A valine on a helix, with acidic side chains to either side, marks the site on cytidine deaminase from Thermodesulfobium that this nanobody faces. Every structure here is a prediction, and every outcome is computed rather than measured.

Target sequence: MNLLLNLDFKNKIDKDLIEVLINEAEEASTFSYSPYSKFSVGSSLLLENRNIVRGCNIENSSYGSTICAERVAIFKAISSGERNFLCLAIYNKDILPYPCGCCLQVMSEFVCKHFPIILISDKEKKVVCFSELLKQPFSLNK

Starting nanobody: DVQLVESGGGLVQPGGSLRLSCAASESLSKLQLMAWYRQGPGEQRELVAVILGDRYIKYADSVKGRFTISRDNAKNMVYLLMSNLRPEDTAVYYCNRAGADPWGQGTQVTVSS

This is the structural model for those sequences.
């Protein structure tokens, strides 16, 4: 499982660091509040300072008020004053948890087009870059 | 930038023990992910152990059961306790923030009869 050796980053990310991120995303998913969908998602956000911020999905019966795992991690980091992110891992037990459009738009404020995203399930792992998922996000300052 | 200074290396006989120390210039409460690496003669640098706060530790297979990573946040120290040392453990050992530049000078461990 050679997940990370070719991430297009200014900083190298060791494969063992990726395994830490995956473990953190898995553990974060156990705190999911998902009584309506039963779809538990965990996330782990690696900061430039090598700290890791966890997130999990928090559902609402009005689904438009649901907050995805990746946004929880990003909002926690931002509200703590952090601005520089190296990698995001997202875990769901059953399927690769591709971010929704809202999560991708939120990410676009803070990450570059080459930003690595690790999608993880019990069956497989995949690394994609941000621009593969959202090519032209909305922006006021192009 | 965080400065990390390794110490505690030396010459030791096979089967012996050493404790390496890593002093951090910043509070370890802010440096959650810490690691030990080593580089043997003519070899690439390799991960030995990683510790994330107080909740996750991983070892390279070659050192499992012989090495113990730990941290003391009050003293801003990360440690590597090496037991049952073998000649193949001979290397320069580095403490690092899980692959971040810059790297320290390391501390030499030599296992030789």
């Amino acid at each position: 499982m050679n997940l990370l050796l070719n991430l297009d980053f200014k900083n190298k990310i060791d494969k063992d660091l990726i395994e830490v991120l995956i473990n953190e995303a898995e553990e974060a998913s156990t705190f999911s509040y998902s009584p309506y969908s039963k779809f538990s998602v965990g996330s782990s956000l690696l900061l430039e300072n090598r700290n890791i911020v966890r997130g999990c999905n928090i559902e609402n019966s009005s689904y438009g008020s649901t907050i995805c795992a990746e946004r929880v991690a990003i909002f926690k980091a931002i509200s703590s004053g952090e601005r520089n992110f190296l990698c995001l891992a997202i875990y769901n037990k059953d399927i690769l948890p591709y971010p929704c459009g809202c999560c991708l738009q939120v990410m676009s404020e803070f990450v570059c087009k080459h930003f690595p995203i690790i999608l993880i399930s019990d069956k497989e792992k995949k690394v994609v870059c941000f621009s593969e998922l959202l090519k032209q996000p909305f922006s006021l300052n192009k | 930038d965080v400065q990390l200074v390794e110490s505690g290396g030396g010459l030791v006989q096979p089967g012996g023990s050493l404790r390496l120390s890593c002093a951090a210039s910043e509070s370890l409460s802010k440096l959650q992910l810490m690691a030990w690496y080593r580089q043997g003669p003519g070899e690439q640098r390799e991960l030995v152990a990683v510790i994330l706060g107080d909740r996750y530790i991983k070892y390279a297979d070659s050192v499992k059961g012989r090495f113990t990573i730990s941290r003391d946040n009050a003293k801003n120290m990360v440690y590597l306790l090496m037991s049952n040392l073998r000649p193949e453990d001979t290397a320069v050992y580095y403490c690092n923030r899980a692959g971040a530049d810059p790297w320290g000078q390391g501390t030499q461990v030599t296992v030789s009869s």

Numbering runs sequentially along each chain and follows no antibody scheme. All substitutions are in the binder, and each mutant is made from, and compared with, the best so far: the working design.

## Position 33

Q: What happens with L33F, in CDR1?

A: The mutant ranks far lower and is dropped. The leucine rests against target L17 and V20, whereas phenylalanine leaves the binder without a reliable pose. The ring may fit poorly among its present neighbors, but the contacts do not reveal the cause.

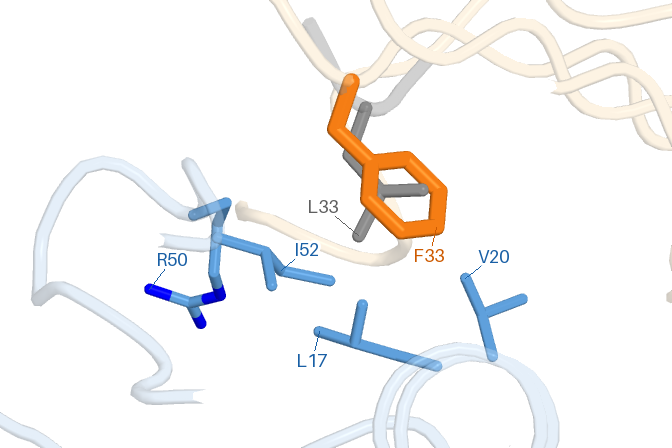
L33F beside target L17, V20, R50 and I52, with the old side chain gray, the new one orange and target residues blue. Only one of the repeated predictions is pictured each time, with dashes for its possible hydrogen bonds; only those that persist from model to model count as bonds in the text.

## Position 50

Q: How does V50L, in CDR2, fare?

A: It ranks higher and becomes the working design. Both side chains lie against target V20. Leucine is one carbon longer and probably covers this nonpolar spot more fully.

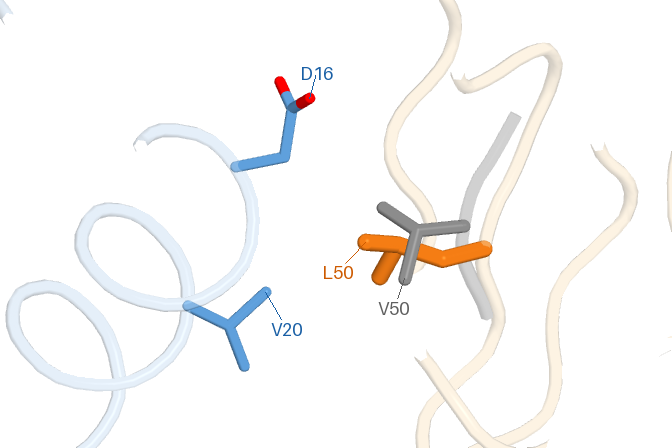
V50L with target D16 and V20.

## Position 56

Q: What does Y56S, also in CDR2, do?

A: It is computed to be strongly unfavorable. The tyrosine lies across target V20 and N23, and with serine the binder cannot be placed confidently. A small polar group presumably cannot replace the ring's broad surface, so Y56 stays.

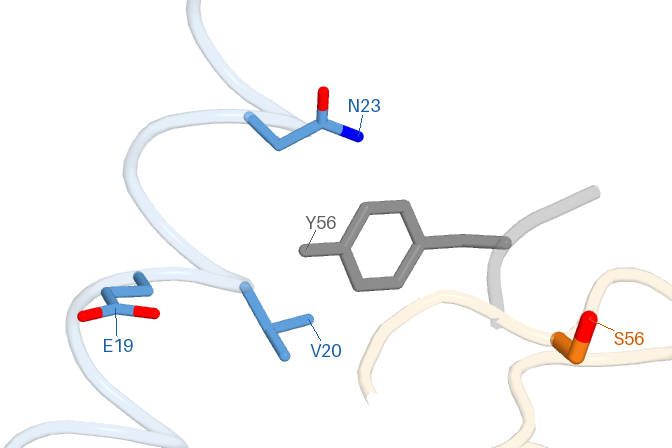
Y56S, laid onto the earlier design's pose, with target E19, V20 and N23.

## Positions 30 and 100

Q: What about K30D in CDR1 together with A100P in CDR3?

A: The pair ranks lower and is set aside. Binder K30 has a backbone hydrogen bond to target N51, while D30 makes no lasting contact. Proline touches target R50 just as alanine does. The lost bond may matter, but neither substitution is tested alone.

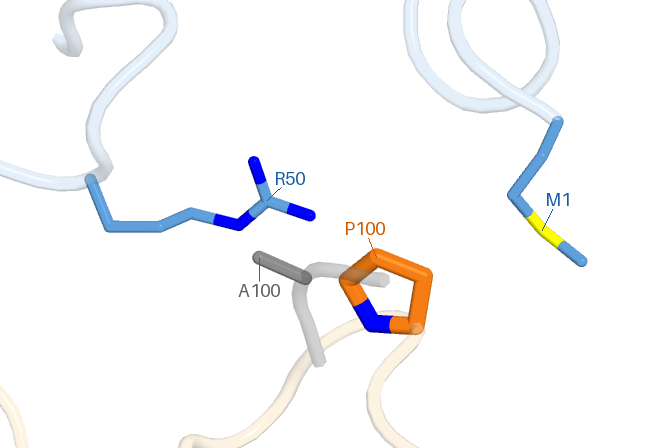
A100P with target M1 and R50.

## Position 97

Q: Where does R97Y, in CDR3, rank?

A: Lower, so the arginine remains. It only grazes target N49 and R50, whereas tyrosine settles against R50. That added contact brings no advantage, and the contacts leave the decline unexplained.

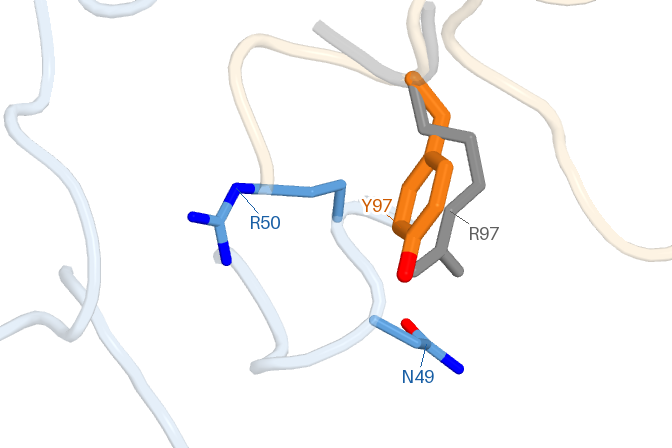
R97Y with target N49 and R50.

## Positions 59 and 99

Q: How does Y59E in CDR2 fare with G99R in CDR3?

A: The mutant is computed to be favorable, and both substitutions carry forward. Binder position 59 has no steady target contact either way. G99 only brushes target R50, but R99 lies along target K12 and D14, forms a salt bridge with D14 and makes a backbone hydrogen bond to R50. Binder R97 also gains contact with target R50 and a hydrogen bond to the backbone of target N49. Pairing a long cation with an aspartate is a plausible source of the gain, though it is not isolated.

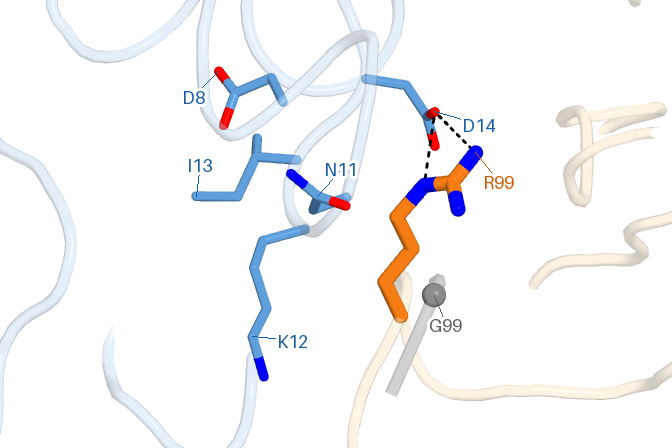
G99R with target D8, N11, K12, I13 and D14.

## Positions 33 and 56

Q: What follows from L33A with Y56S?

A: This mutant ranks far lower and is discarded. Before the change, binder L33 touches target L17, and Y56 covers target V20 and N23; afterward, no dependable pose emerges. Y56S alone has a similar effect, so we learn little about alanine.

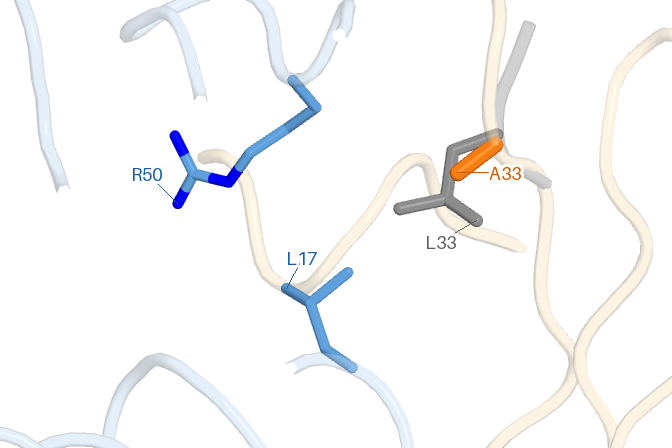
L33A, laid onto the earlier design's pose, with target L17 and R50.

## Positions 30 and 99

Q: What happens when K30Y accompanies R99F?

A: The computed result is strongly unfavorable, and neither is kept. Binder K30 bonds through its backbone to target N51, and R99 engages target K12, D14 and R50, but the mutant's placement is uncertain. Phenylalanine cannot form the salt bridge to D14, which may contribute, as may the tyrosine.

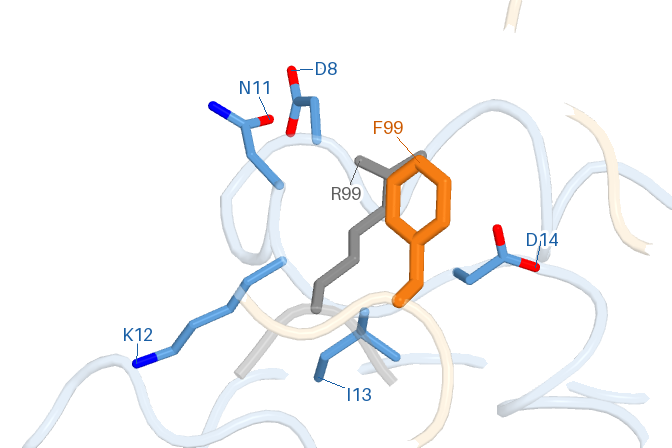
R99F with target D8, N11, K12, I13 and D14.

## Positions 55 and 97

Q: How about R55L in CDR2 with R97F?

A: Together they rank much lower and are dropped. Binder R55 forms a salt bridge with target E24, close to the like-charged target R54, while binder R97 contacts target N49 and R50. With both arginines made nonpolar, no convincing pose remains. The earlier R97Y result makes the ring a suspect without clearing the leucine.

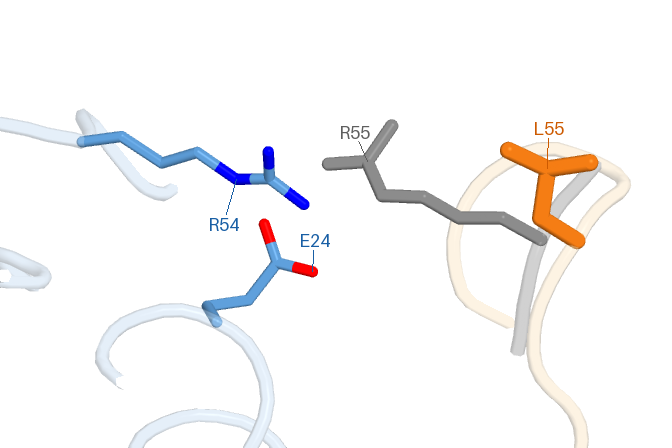
R55L, laid onto the earlier design's pose, with target E24 and R54.

## Positions 50 and 100

Q: What do L50D and A100G do together?

A: They are computed to be highly unfavorable, and the working design stands. Binder L50 sits on target D16 and V20, and A100 on target R50; the mutant finds no trustworthy pose. Aspartate would put negative charge beside another aspartate and a nonpolar valine, a likely mismatch, though glycine may also loosen CDR3.

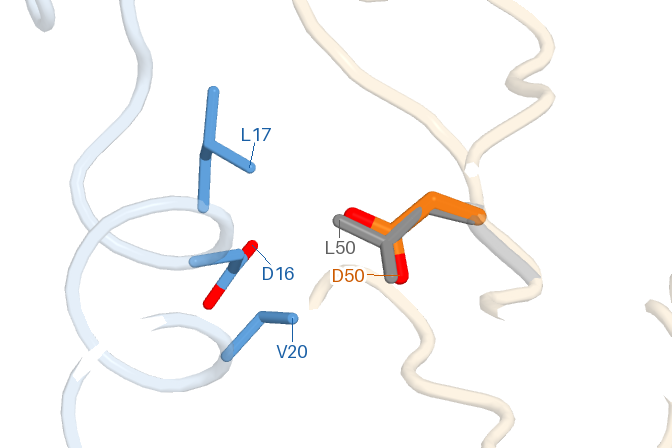
L50D, laid onto the earlier design's pose, with target D16, L17 and V20.

## Position 33 again

Q: How does L33Y compare?

A: It ranks about the same and is not adopted. Leucine now touches only target L17, whereas tyrosine reaches V20 too, as does binder L52. In exchange, binder A98 and R99 lose their backbone hydrogen bonds to target R50, and A98 its packing there. These shifts may cancel. A ring can evidently fit here, so size alone does not explain L33F, which was made in an earlier design.

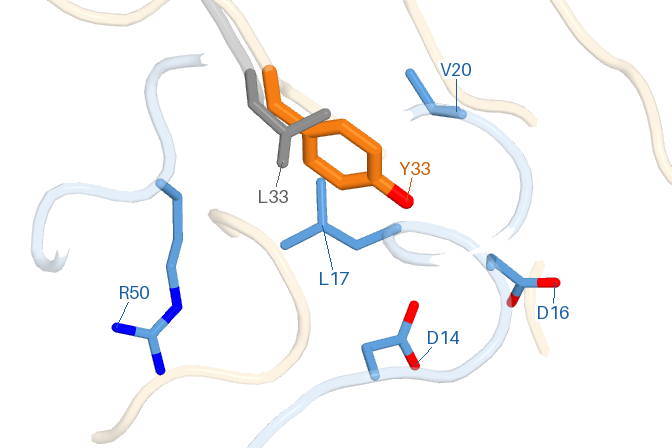
L33Y with target D14, D16, L17, V20 and R50.

## Position 55

Q: What is the effect of R55K?

A: The mutant ranks higher and takes over as the working design. Lysine makes no steady target contact, giving up both the salt bridge with target E24 and the closeness to target R54. Binder K58 also trades its salt bridge with target E19 for simple packing. Relief of repulsion from R54 may outweigh these losses.

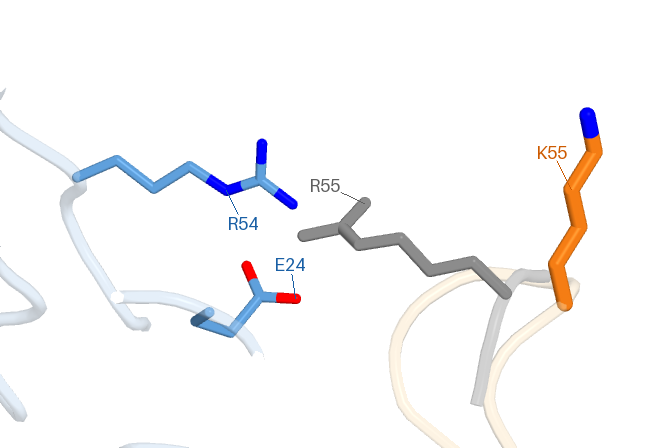
R55K with target E24 and R54.

## Positions 50 and 99

Q: Where does L50V with R99S land?

A: It ranks far lower, and both are rejected. Binder L50 touches target D16, L17 and V20, while valine reaches only V20. Serine keeps the backbone hydrogen bond to target R50 but loses target K12 and D14, salt bridge included. Binder R97 also stops packing against target R50. Both shortened side chains probably contribute.

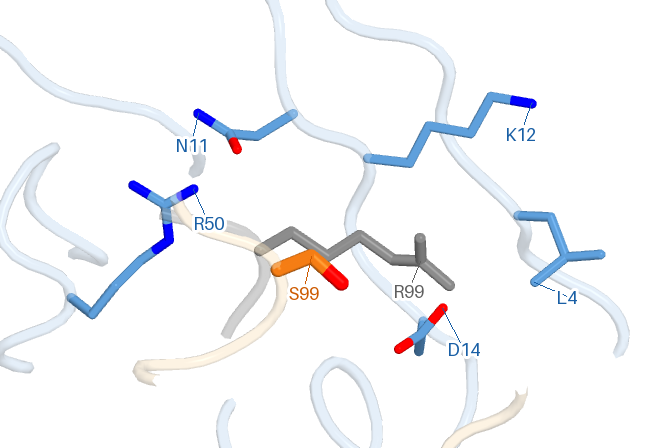
R99S with target L4, N11, K12, D14 and R50.

## Positions 31 and 58

Q: What comes of L31M in CDR1 with K58R in CDR2?

A: The pair is computed to be favorable and joins the working design. Methionine, like leucine, only skims target N51. Binder K58 lies against target D16 and E19; arginine keeps both, adds V20 and forms a salt bridge with D16. Binder L52 loses contact with target I52, and binder A98 its packing on target R50. Arginine's broad charged tip suits this acidic stretch and may explain the gain, though it is not tested alone.

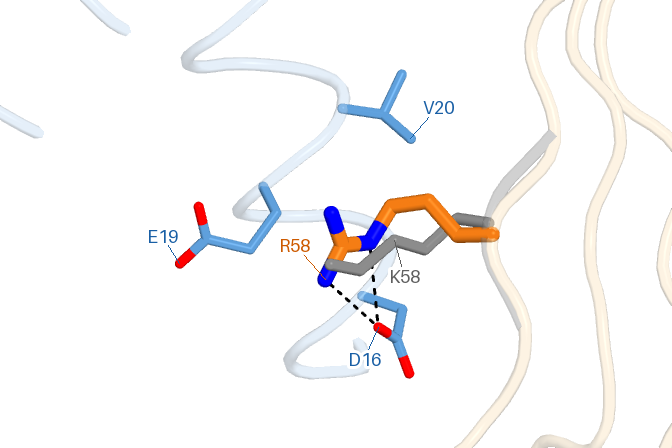
K58R with target D16, E19 and V20.

## Position 50 again

Q: What does L50I do?

A: The ranking is essentially unchanged, and leucine stays. Isoleucine keeps target V20 and exchanges target D16 for L17, while binder L52 regains target I52. The two equally sized nonpolar side chains seem to serve about equally well.

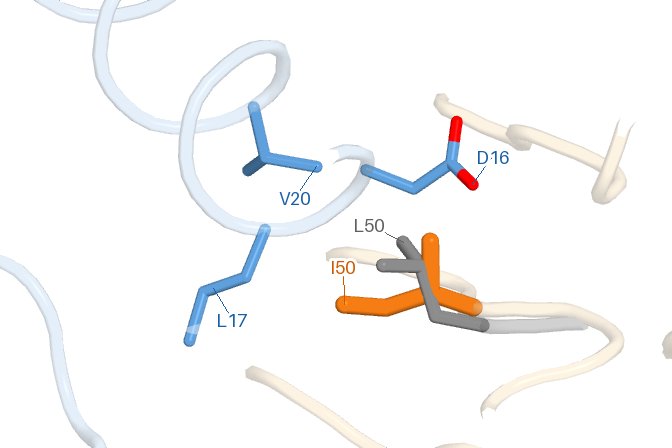
L50I with target D16, L17 and V20.

## Another side chain at position 50

Q: And how does L50F fare?

A: It ranks far lower and is not kept. Phenylalanine touches target D16 and V20 as leucine does, and binder A98 regains packing on target R50. But binder L52 loses target E24, Y56 loses target N23, and R58 loses target E19. The bulky ring probably pushes CDR2 away from the helix.

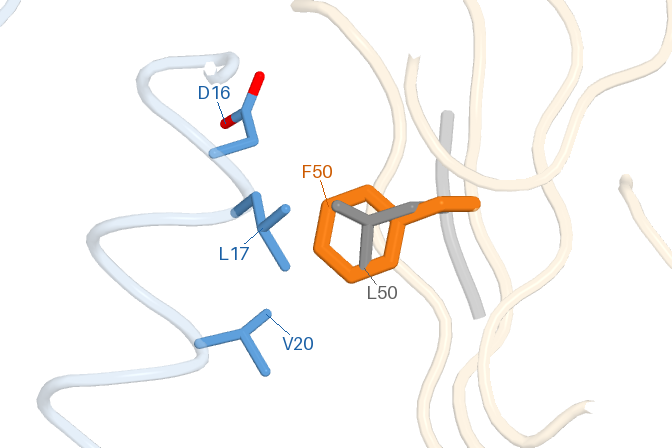
L50F with target D16, L17 and V20.

## What this target wants

The best design carries L31M, V50L, R55K, K58R, Y59E and G99R. It ranks far higher than the start, and its interface is predicted with confidence.

Final nanobody: DVQLVESGGGLVQPGGSLRLSCAASESLSKMQLMAWYRQGPGEQRELVALILGDKYIREADSVKGRFTISRDNAKNMVYLLMSNLRPEDTAVYYCNRARADPWGQGTQVTVSS

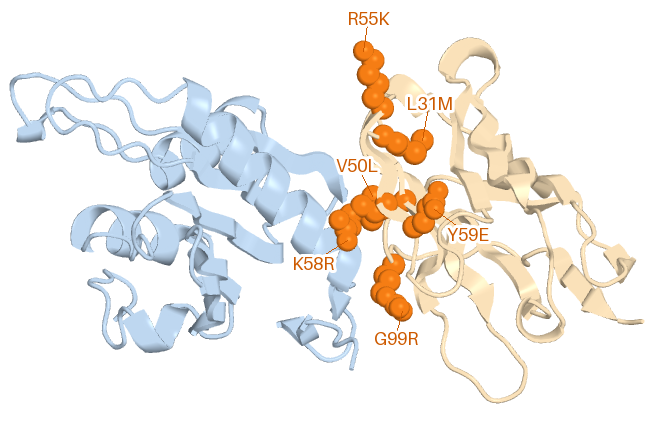
The final complex, with the target pale blue, the binder pale orange and side chains that differ from the start as orange spheres.

The predictions favor nonpolar cover for target L17 and V20: leucine or isoleucine at binder position 50, tyrosine at 56, and leucine or tyrosine at 33. Around that patch they favor arginines at binder 58 and 99, paired with target D16 and D14, although each arrives with a second substitution. At binder 55, near target R54, lysine is preferred to arginine, and at 97 arginine is preferred to tyrosine.

The modelled interface also uses backbone hydrogen bonds from binder K30 and Q32 to target N51, and from binder A98 and R99 to target R50. Framework Y37 and L47 meet target D14, and binder L52 rests on target E24.

The predictions argue against phenylalanine at binder 50 or, in the starting design, at 33, and against serine at 56. On the weaker evidence of paired substitutions, they also disfavor an acid at 50 and the loss of arginine at 99.